# Editing a helical minibinder against ribonuclease VapC

The target is ribonuclease VapC from unclassified Candidatus Bathyarchaeota, possibly a single domain of it. Its site mixes nonpolar side chains with charged ones and exposed loop backbone, so a binder has to cover greasy surface while leaving polar groups with partners or water. All structures and outcomes here come from prediction rather than measurement, and real binding may differ.

Target sequence: MRRGSIFVDTNAVVWYLKGKPDVVNLLDGYERLCSNIVVFLETLHVYRRALLRTGMRLNLEPIVEFFQAVTLLPVEPISLEEIVKVIVDYNLLPNDALIAITCRYYGIDTIVSLDEDFRRVPWLTVVP

Starting binder, 75 residues: MSAREMRILRLLVRILRAQWKLIDKLEDDDDLTPDERRERKEELEEQQEMIERVLRRMRRRRKRRRRRRRRRAAQ

Computed backbone of the complex, before any changes:
Amino acid sequence: MRRGSIFVDTNAVVWYLKGKPDVVNLLDGYERLCSNIVVFLETLHVYRRALLRTGMRLNLEPIVEFFQAVTLLPVEPISLEEIVKVIVDYNLLPNDALIAITCRYYGIDTIVSLDEDFRRVPWLTVVP
Amino acid sequence: MSAREMRILRLLVRILRAQWKLIDKLEDDDDLTPDERRERKEELEEQQEMIERVLRRMRRRRKRRRRRRRRRAAQ
């Protein structure tokens, strides 16, 4: 049975692309993978570093193509004060606070992440 | 995205997985000889060439799909 929509954070995308079986099985169970520009840029950074460390040509187009199958959520209206409050209230890295806010704005209550920090966010269910 | 485009995307992801596994092995395995390390890098280069070929296929498929949609909309 396929579930509806889920937000995938950067480490979930990276592990999916690395073929970690439990992450692949989990994500394949959802009808629609949602993410945002923050996750896309972080994924580019991770792949770019991997290529540079091994001396490969810097071609990031495979990440662009993968994200064609992802629903990229438009940037929500930004409140700098809200971002700071979420960082402080839940002890999150700034990018994670923005991700949590995006999920709340779009009504996505489930995030795929291997980061334990999201478990501190009361409006999110973290899987696995 | 069409069924054929999805199949090509799945091929891209499989090659990317193989590439990333080799990258991780190169970074994690201190015991590789210089010859073994060179062989792994040659394999990575081959995988990158395969990725580039698949990307060209995806770009061509998009161009064909866009031309067909424009023709149908004009009818």
């Amino acid at each position: 049975m396929r579930r509806g929509s889920i937000f995938v954070d950067t480490n979930a995308v990276v592990w999916y692309l690395k073929g970690k079986p439990d992450v692949v099985n989990l994500l394949d169970g959802y009808e629609r993978l949602c993410s945002n520009i923050v996750v896309f840029l972080e994924t580019l950074h991770v792949y770019r570093r991997a290529l540079l460390r091994t001396g490969m040509r810097l071609n990031l187009e495979p990440i662009v193509e993968f994200f064609q199958a992802v629903t990229l959520l438009p940037v929500e209206p930004i409140s700098l004060e809200e971002i700071v409050k979420v960082i402080v209230d839940y002890n999150l890295l700034p990018n994670d606070a923005l991700i949590a806010i995006t999920c709340r704005y779009y009504g996505i209550d489930t995030i795929v992440s291997l980061d334990e920090d999201f478990r501190r966010v009361p409006w999110l269910t973290v899987v696995p | 995205m069409s069924a054929r485009e999805m199949r090509i995307l799945r091929l891209l992801v499989r090659i990317l997985r193989a590439q990333w596994k080799l990258i991780d092995k190169l970074e994690d395995d201190d015991d590789l000889t210089p010859d073994e390390r060179r062989e792994r890098k040659e394999e990575l280069e081959e995988q990158q060439e395969m990725i580039e070929r698949v990307l060209r296929r995806m770009r061509r498929r998009r161009k064909r799909r866009r031309r067909r949609r424009r023709r149908r909309a004009a009818q």

Binder helix 1 lies across target L17, K18, Y47 and T54. Helix 2 follows the target loop around M56 and R57 toward P62 and E65. Each trial edits the template, the best design so far.

## Trial 1: E27L+D28Y

E27L+D28Y gives a predicted gain and becomes the template. On binder helix 1, leucine gives up the glutamate's salt bridge to target R53 but keeps packing against it and reaches T54. Tyrosine, replacing an aspartate with no steady contact, hydrogen-bonds to R53. The pair may cover this patch better while still offering the arginine a polar partner.

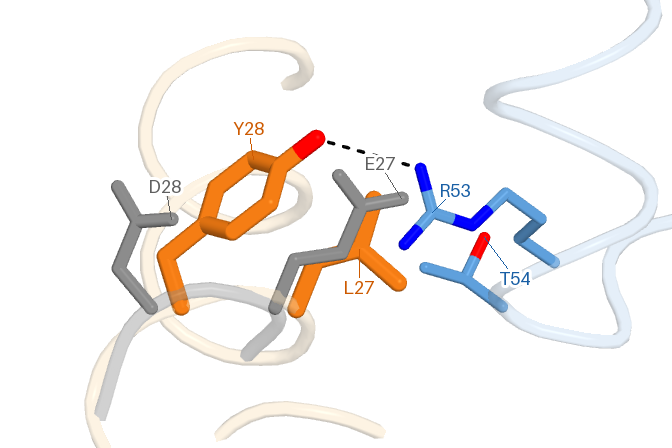
E27L+D28Y beside target R53 and T54, with old side chains gray, new ones orange and target residues blue. In every panel, a dashed line is a polar contact in that particular model; the text follows the consensus of the predictions, so the two can differ.

## Trial 2: Q19L+D24E

Q19L+D24E brings a large predicted loss. On helix 1, leucine still touches target Y47 but cannot make the glutamine's hydrogen bond. The longer acid at binder position 24 retains the salt bridge to target K18, so the missing hydrogen bond is the more visible suspect.

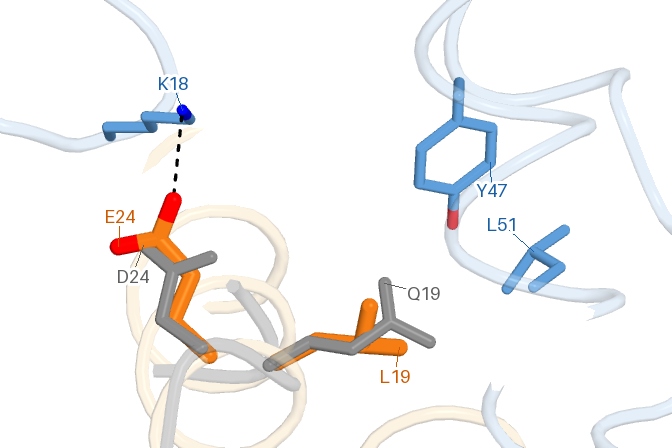
Q19L+D24E with target K18, Y47 and L51.

## Trial 3: D24S+L27F

For D24S+L27F, the predicted loss is large. Uncharged serine forfeits the salt bridge to target K18, and phenylalanine touches target R53 but no longer T54. Binder Y28 also loses its hydrogen bond, suggesting that this whole end of helix 1 fits less well.

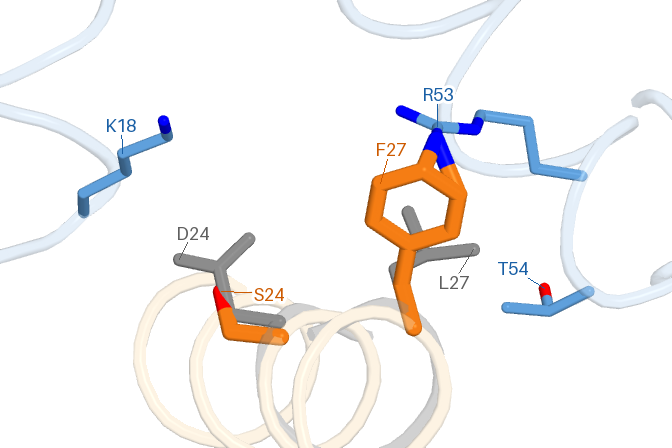
L27F+D24S with target K18, R53 and T54.

## Trial 4: L12M+Q48F+R62M

L12M+Q48F+R62M produces a large predicted loss. Binder M12 keeps target P62 but drops E65. On helix 2, phenylalanine trades a hydrogen bond to the target R57 backbone for packing on L51 and N59, and binder M62 cannot form the arginine's salt bridge to target E65. The new packing apparently fails to repay these costs.

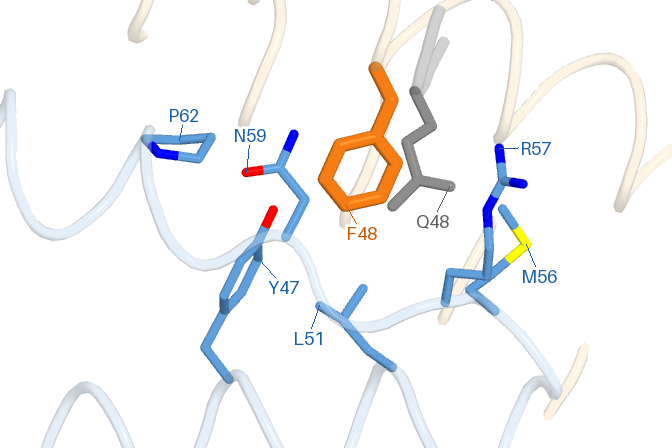
Q48F among target Y47, L51, M56, R57, N59 and P62.

## Trial 5: L9Q+L44K

With L9Q+L44K comes a large predicted loss. Glutamine on helix 1 leaves target E65 for A69 and the F66 backbone. Lysine on helix 2 still touches target M56 but swaps packing on T54 for a backbone hydrogen bond. These bonds may be poor compensation for removing the leucines, and binder Y28 loses its own.

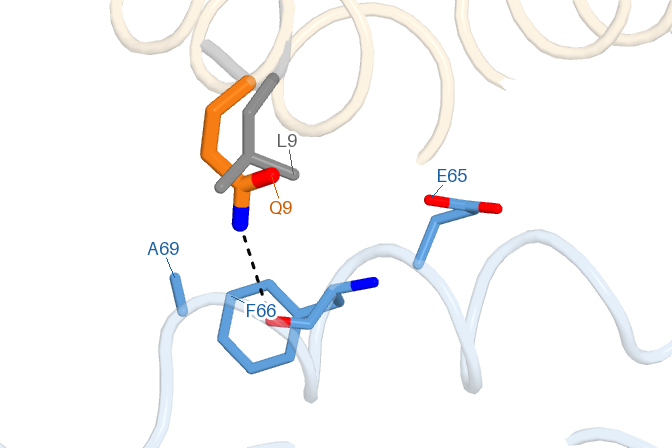
L9Q near target E65, F66 and A69.

## Trial 6: L16Q+E49D

L16Q+E49D results in a predicted loss. Binder L16 packs against target Y47 and P62, whereas glutamine keeps only P62. Aspartate on helix 2 turns a glancing contact with target R57 into a salt bridge. A polar amide in a nonpolar spot plausibly costs more than that bridge returns.

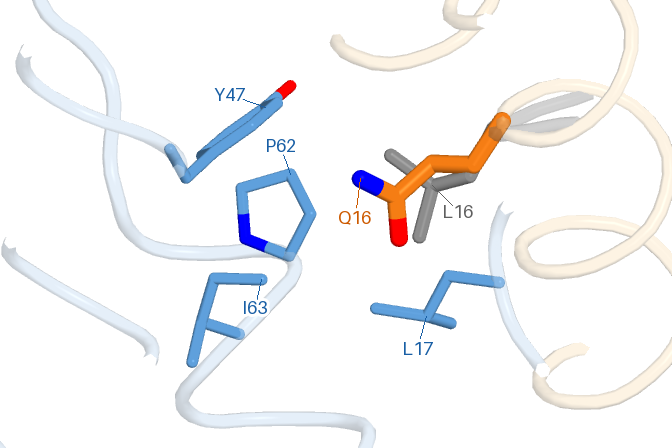
L16Q with target L17, Y47, P62 and I63.

## Trial 7: Q47V+R67A

Q47V+R67A yields a predicted gain, and both edits join the template. Neither helix 2 position holds a steady target contact before or after. Binder W20 shifts its packing from target V14 to L17, but the contacts do not explain the gain.

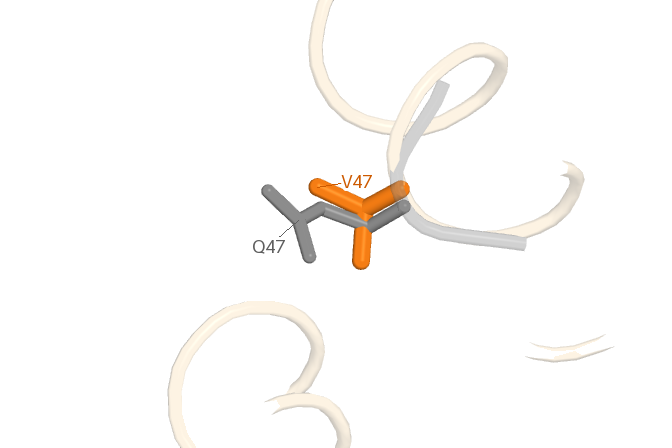
Q47V, with no target residue near enough to draw.

## Trial 8: Q19R+E52D

Q19R+E52D incurs a large predicted loss. Arginine leaves target Y47 for L51 and the N59 backbone, while the shorter acid on helix 2 keeps its salt bridge to target R57 and hydrogen-bonds to N59. Binder D24 also loses target K18. As in trial 2, losing the hydrogen bond to Y47 may matter.

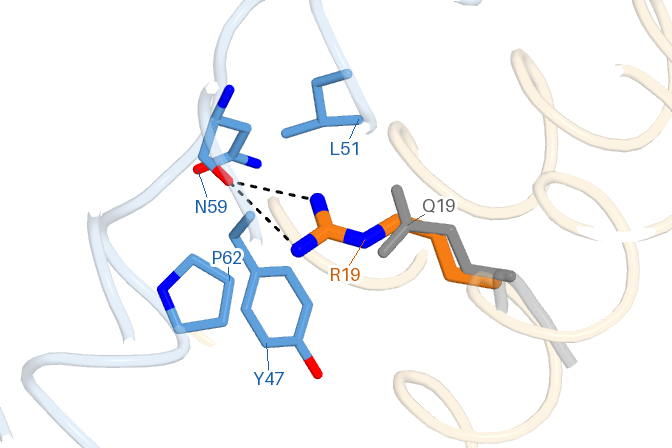
Q19R with target Y47, L51, N59 and P62.

## Trial 9: L44Y+E52L

The outcome of L44Y+E52L is a large predicted loss. Tyrosine keeps target M56 but not T54, perhaps because a ring fits poorly beside this loop. Binder L52 only grazes target N59, with no bridge to R57. Packing on target Y47 also thins, and binder Y28 loses its hydrogen bond.

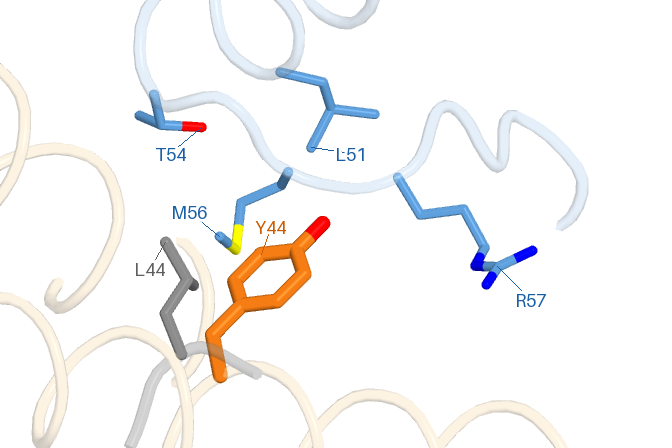
L44Y beside target L51, T54, M56 and R57.

## Trial 10: L9R+V13L+L55R

L9R+V13L+L55R leads to a large predicted loss. Binder R9 moves from target E65 to A69, and binder L13 from target L17 to Y16 and F66. On helix 2, the new arginine touches target E61 but leaves P62, and binder R59 loses its bridge to E61. Uncovering the nonpolar proline ring may contribute.

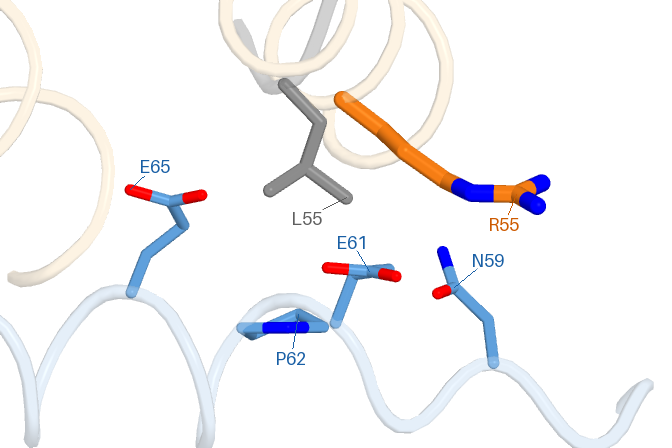
L55R with target N59, E61, P62 and E65.

## Trial 11: R17Y+D24E

R17Y+D24E causes a large predicted loss. The complex can no longer be modelled with confidence, so the new contacts are unknown. In the template, binder R17 hydrogen-bonds to the target Y16 backbone and lies against K18, G19 and V24, while binder D24 pairs with K18. Either edit could disturb this polar anchor.

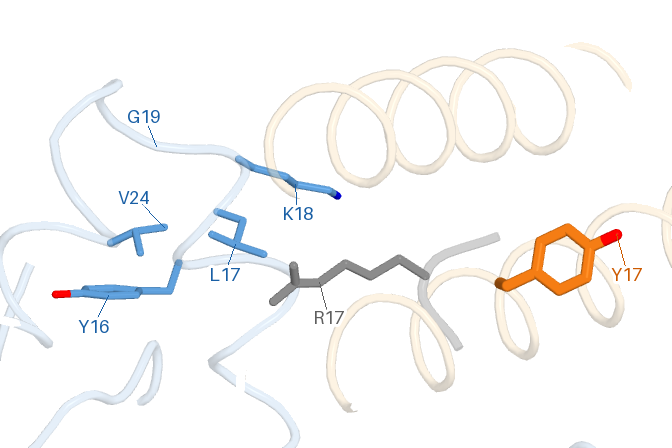
R17Y with target Y16, L17, K18, G19 and V24.

## Trial 12: W20F+E52A+R68E

W20F+E52A+R68E leaves the prediction essentially unchanged, and the template stays. The smaller ring on helix 1 keeps target K18 and Y47 but gives up L17, V46 and A50. Alanine removes the bridge to target R57, and binder position 68 has no steady contact either way. That bridge seems dispensable, which points toward L44Y in trial 9.

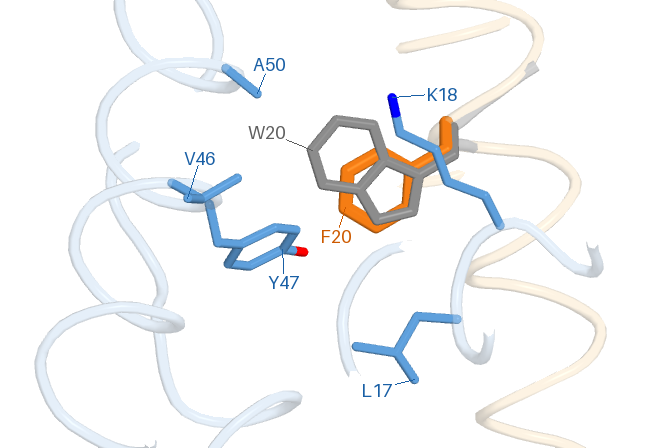
W20F among target L17, K18, V46, Y47 and A50.

## Trial 13: L12S+L55I

From L12S+L55I comes a large predicted loss. Small, polar serine on helix 1 loses the leucine's packing on target P62 and E65. Isoleucine keeps target E61 and P62 and adds E65, making the serine the likelier cause.

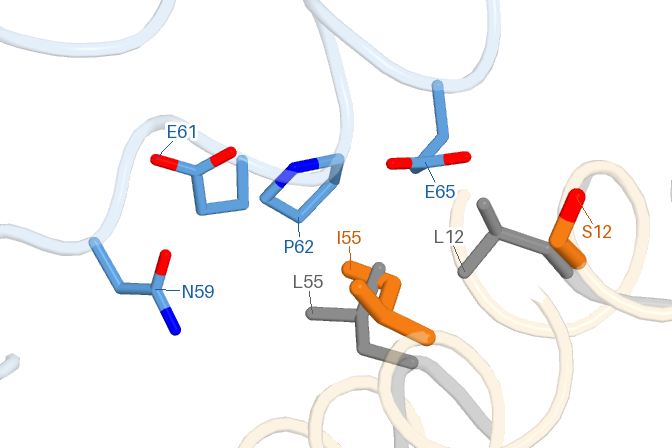
L55I+L12S with target N59, E61, P62 and E65.

## Trial 14: L16M+E52Q

L16M+E52Q makes no clear predicted difference and is not kept. Methionine preserves packing on target Y47 and P62 and adds L17, consistent with a nonpolar preference at binder position 16. Glutamine merely brushes target N59, so the bridge to R57 again looks optional.

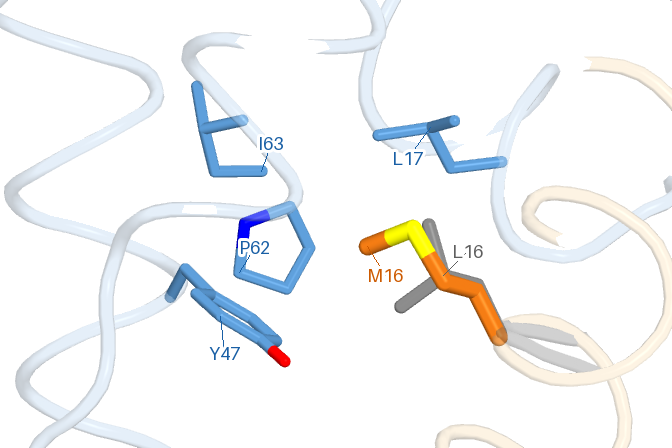
L16M with target L17, Y47, P62 and I63.

## Trial 15: I23V+L44F

I23V+L44F shows a large predicted loss. The shorter valine on helix 1 holds target T54 but no longer reaches A50. Phenylalanine keeps target M56 and exchanges T54 for L51, and binder D24 loses its salt bridge. Every replacement of binder L44 gives up packing on T54, suggesting that leucine's shape suits this spot.

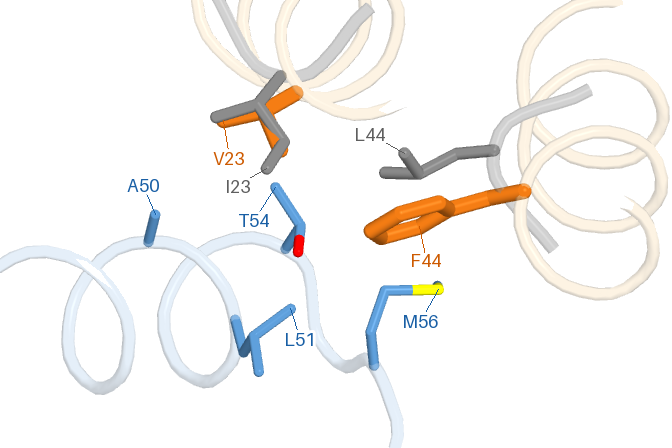
L44F+I23V with target A50, L51, T54 and M56.

## Trial 16: L55V+R59E

L55V+R59E is about level with the template in the prediction and is set aside. Valine keeps target E61 and P62 and adds E65. Binder E59 replaces a salt bridge with a negative charge near target E61 and E65. That repulsion may be mild, or offset by the valine.

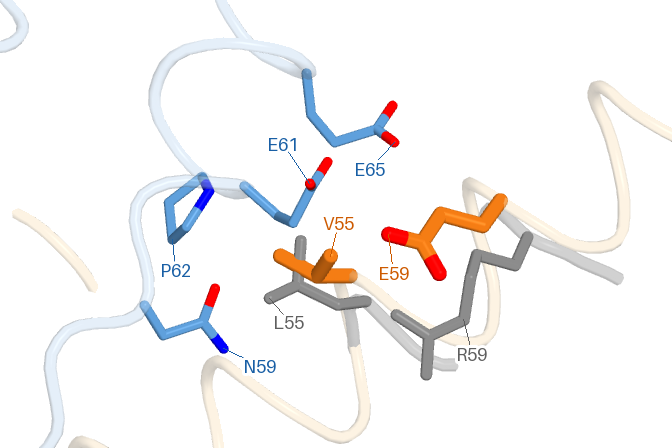
L55V+R59E with target N59, E61, P62 and E65.

## Trial 17: L16I+L55V+R61V

L16I+L55V+R61V delivers a predicted gain and becomes the template. Isoleucine keeps target P62 and exchanges Y47 for L17. Binder V55 also keeps P62, moving from target E61 to E65, while binder position 61 has no steady contact before or after. Beta-branched side chains may fit well around the proline, though no edit is tested alone.

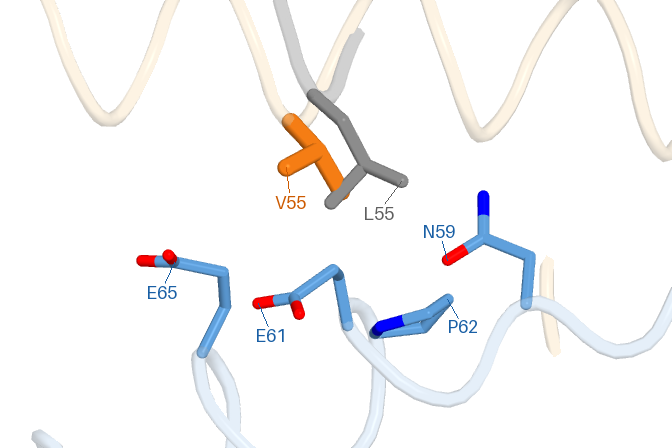
L55V with target N59, E61, P62 and E65.

## The resulting design

The best design carries L16I+E27L+D28Y+Q47V+L55V+R61V+R67A. It shows a large predicted gain over the start, with a confidently modelled interface.

Final sequence: MSAREMRILRLLVRIIRAQWKLIDKLLYDDDLTPDERRERKEELEEVQEMIERVVRRMRRVRKRRRARRRRRAAQ

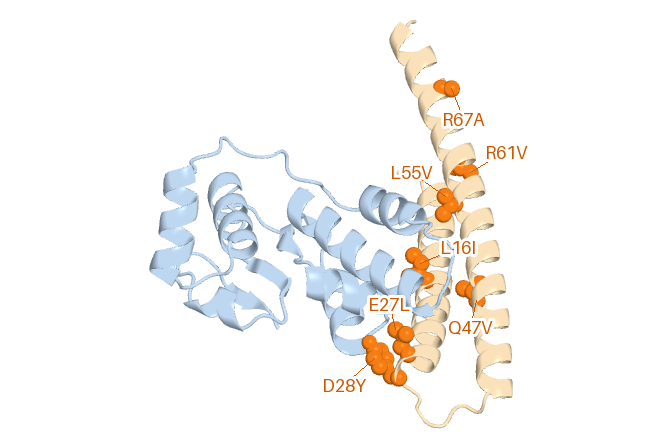
The whole final complex, with the target pale blue, the binder pale orange and side chains that differ from the start as orange spheres.

## What this target wants

Because edits always come in groups, preferences at single positions are inferences. The predictions favor nonpolar cover around target P62, from leucine at binder position 12, isoleucine at 16, isoleucine at 51 and valine at 55. Around target A50, T54 and M56, they favor binder I23, L27 and L44. Binder W20 spans the patch by target L17 and Y47, although phenylalanine appears tolerable.

The favored polar pairings are binder R17 with the target Y16 backbone, binder Q19 with target Y47, binder D24 with target K18, binder Y28 with target R53, and binder Q48 with the target R57 backbone. The salt bridges from binder E52 and R59 appear more negotiable.

The predictions argue against polar side chains at binder positions 9, 12, 16, 44 and 55, aromatic rings at 17, 27, 44 and 48, and replacing binder Q19 or D24. A new hydrogen bond or salt bridge does not appear to make up for disturbing the nonpolar packing.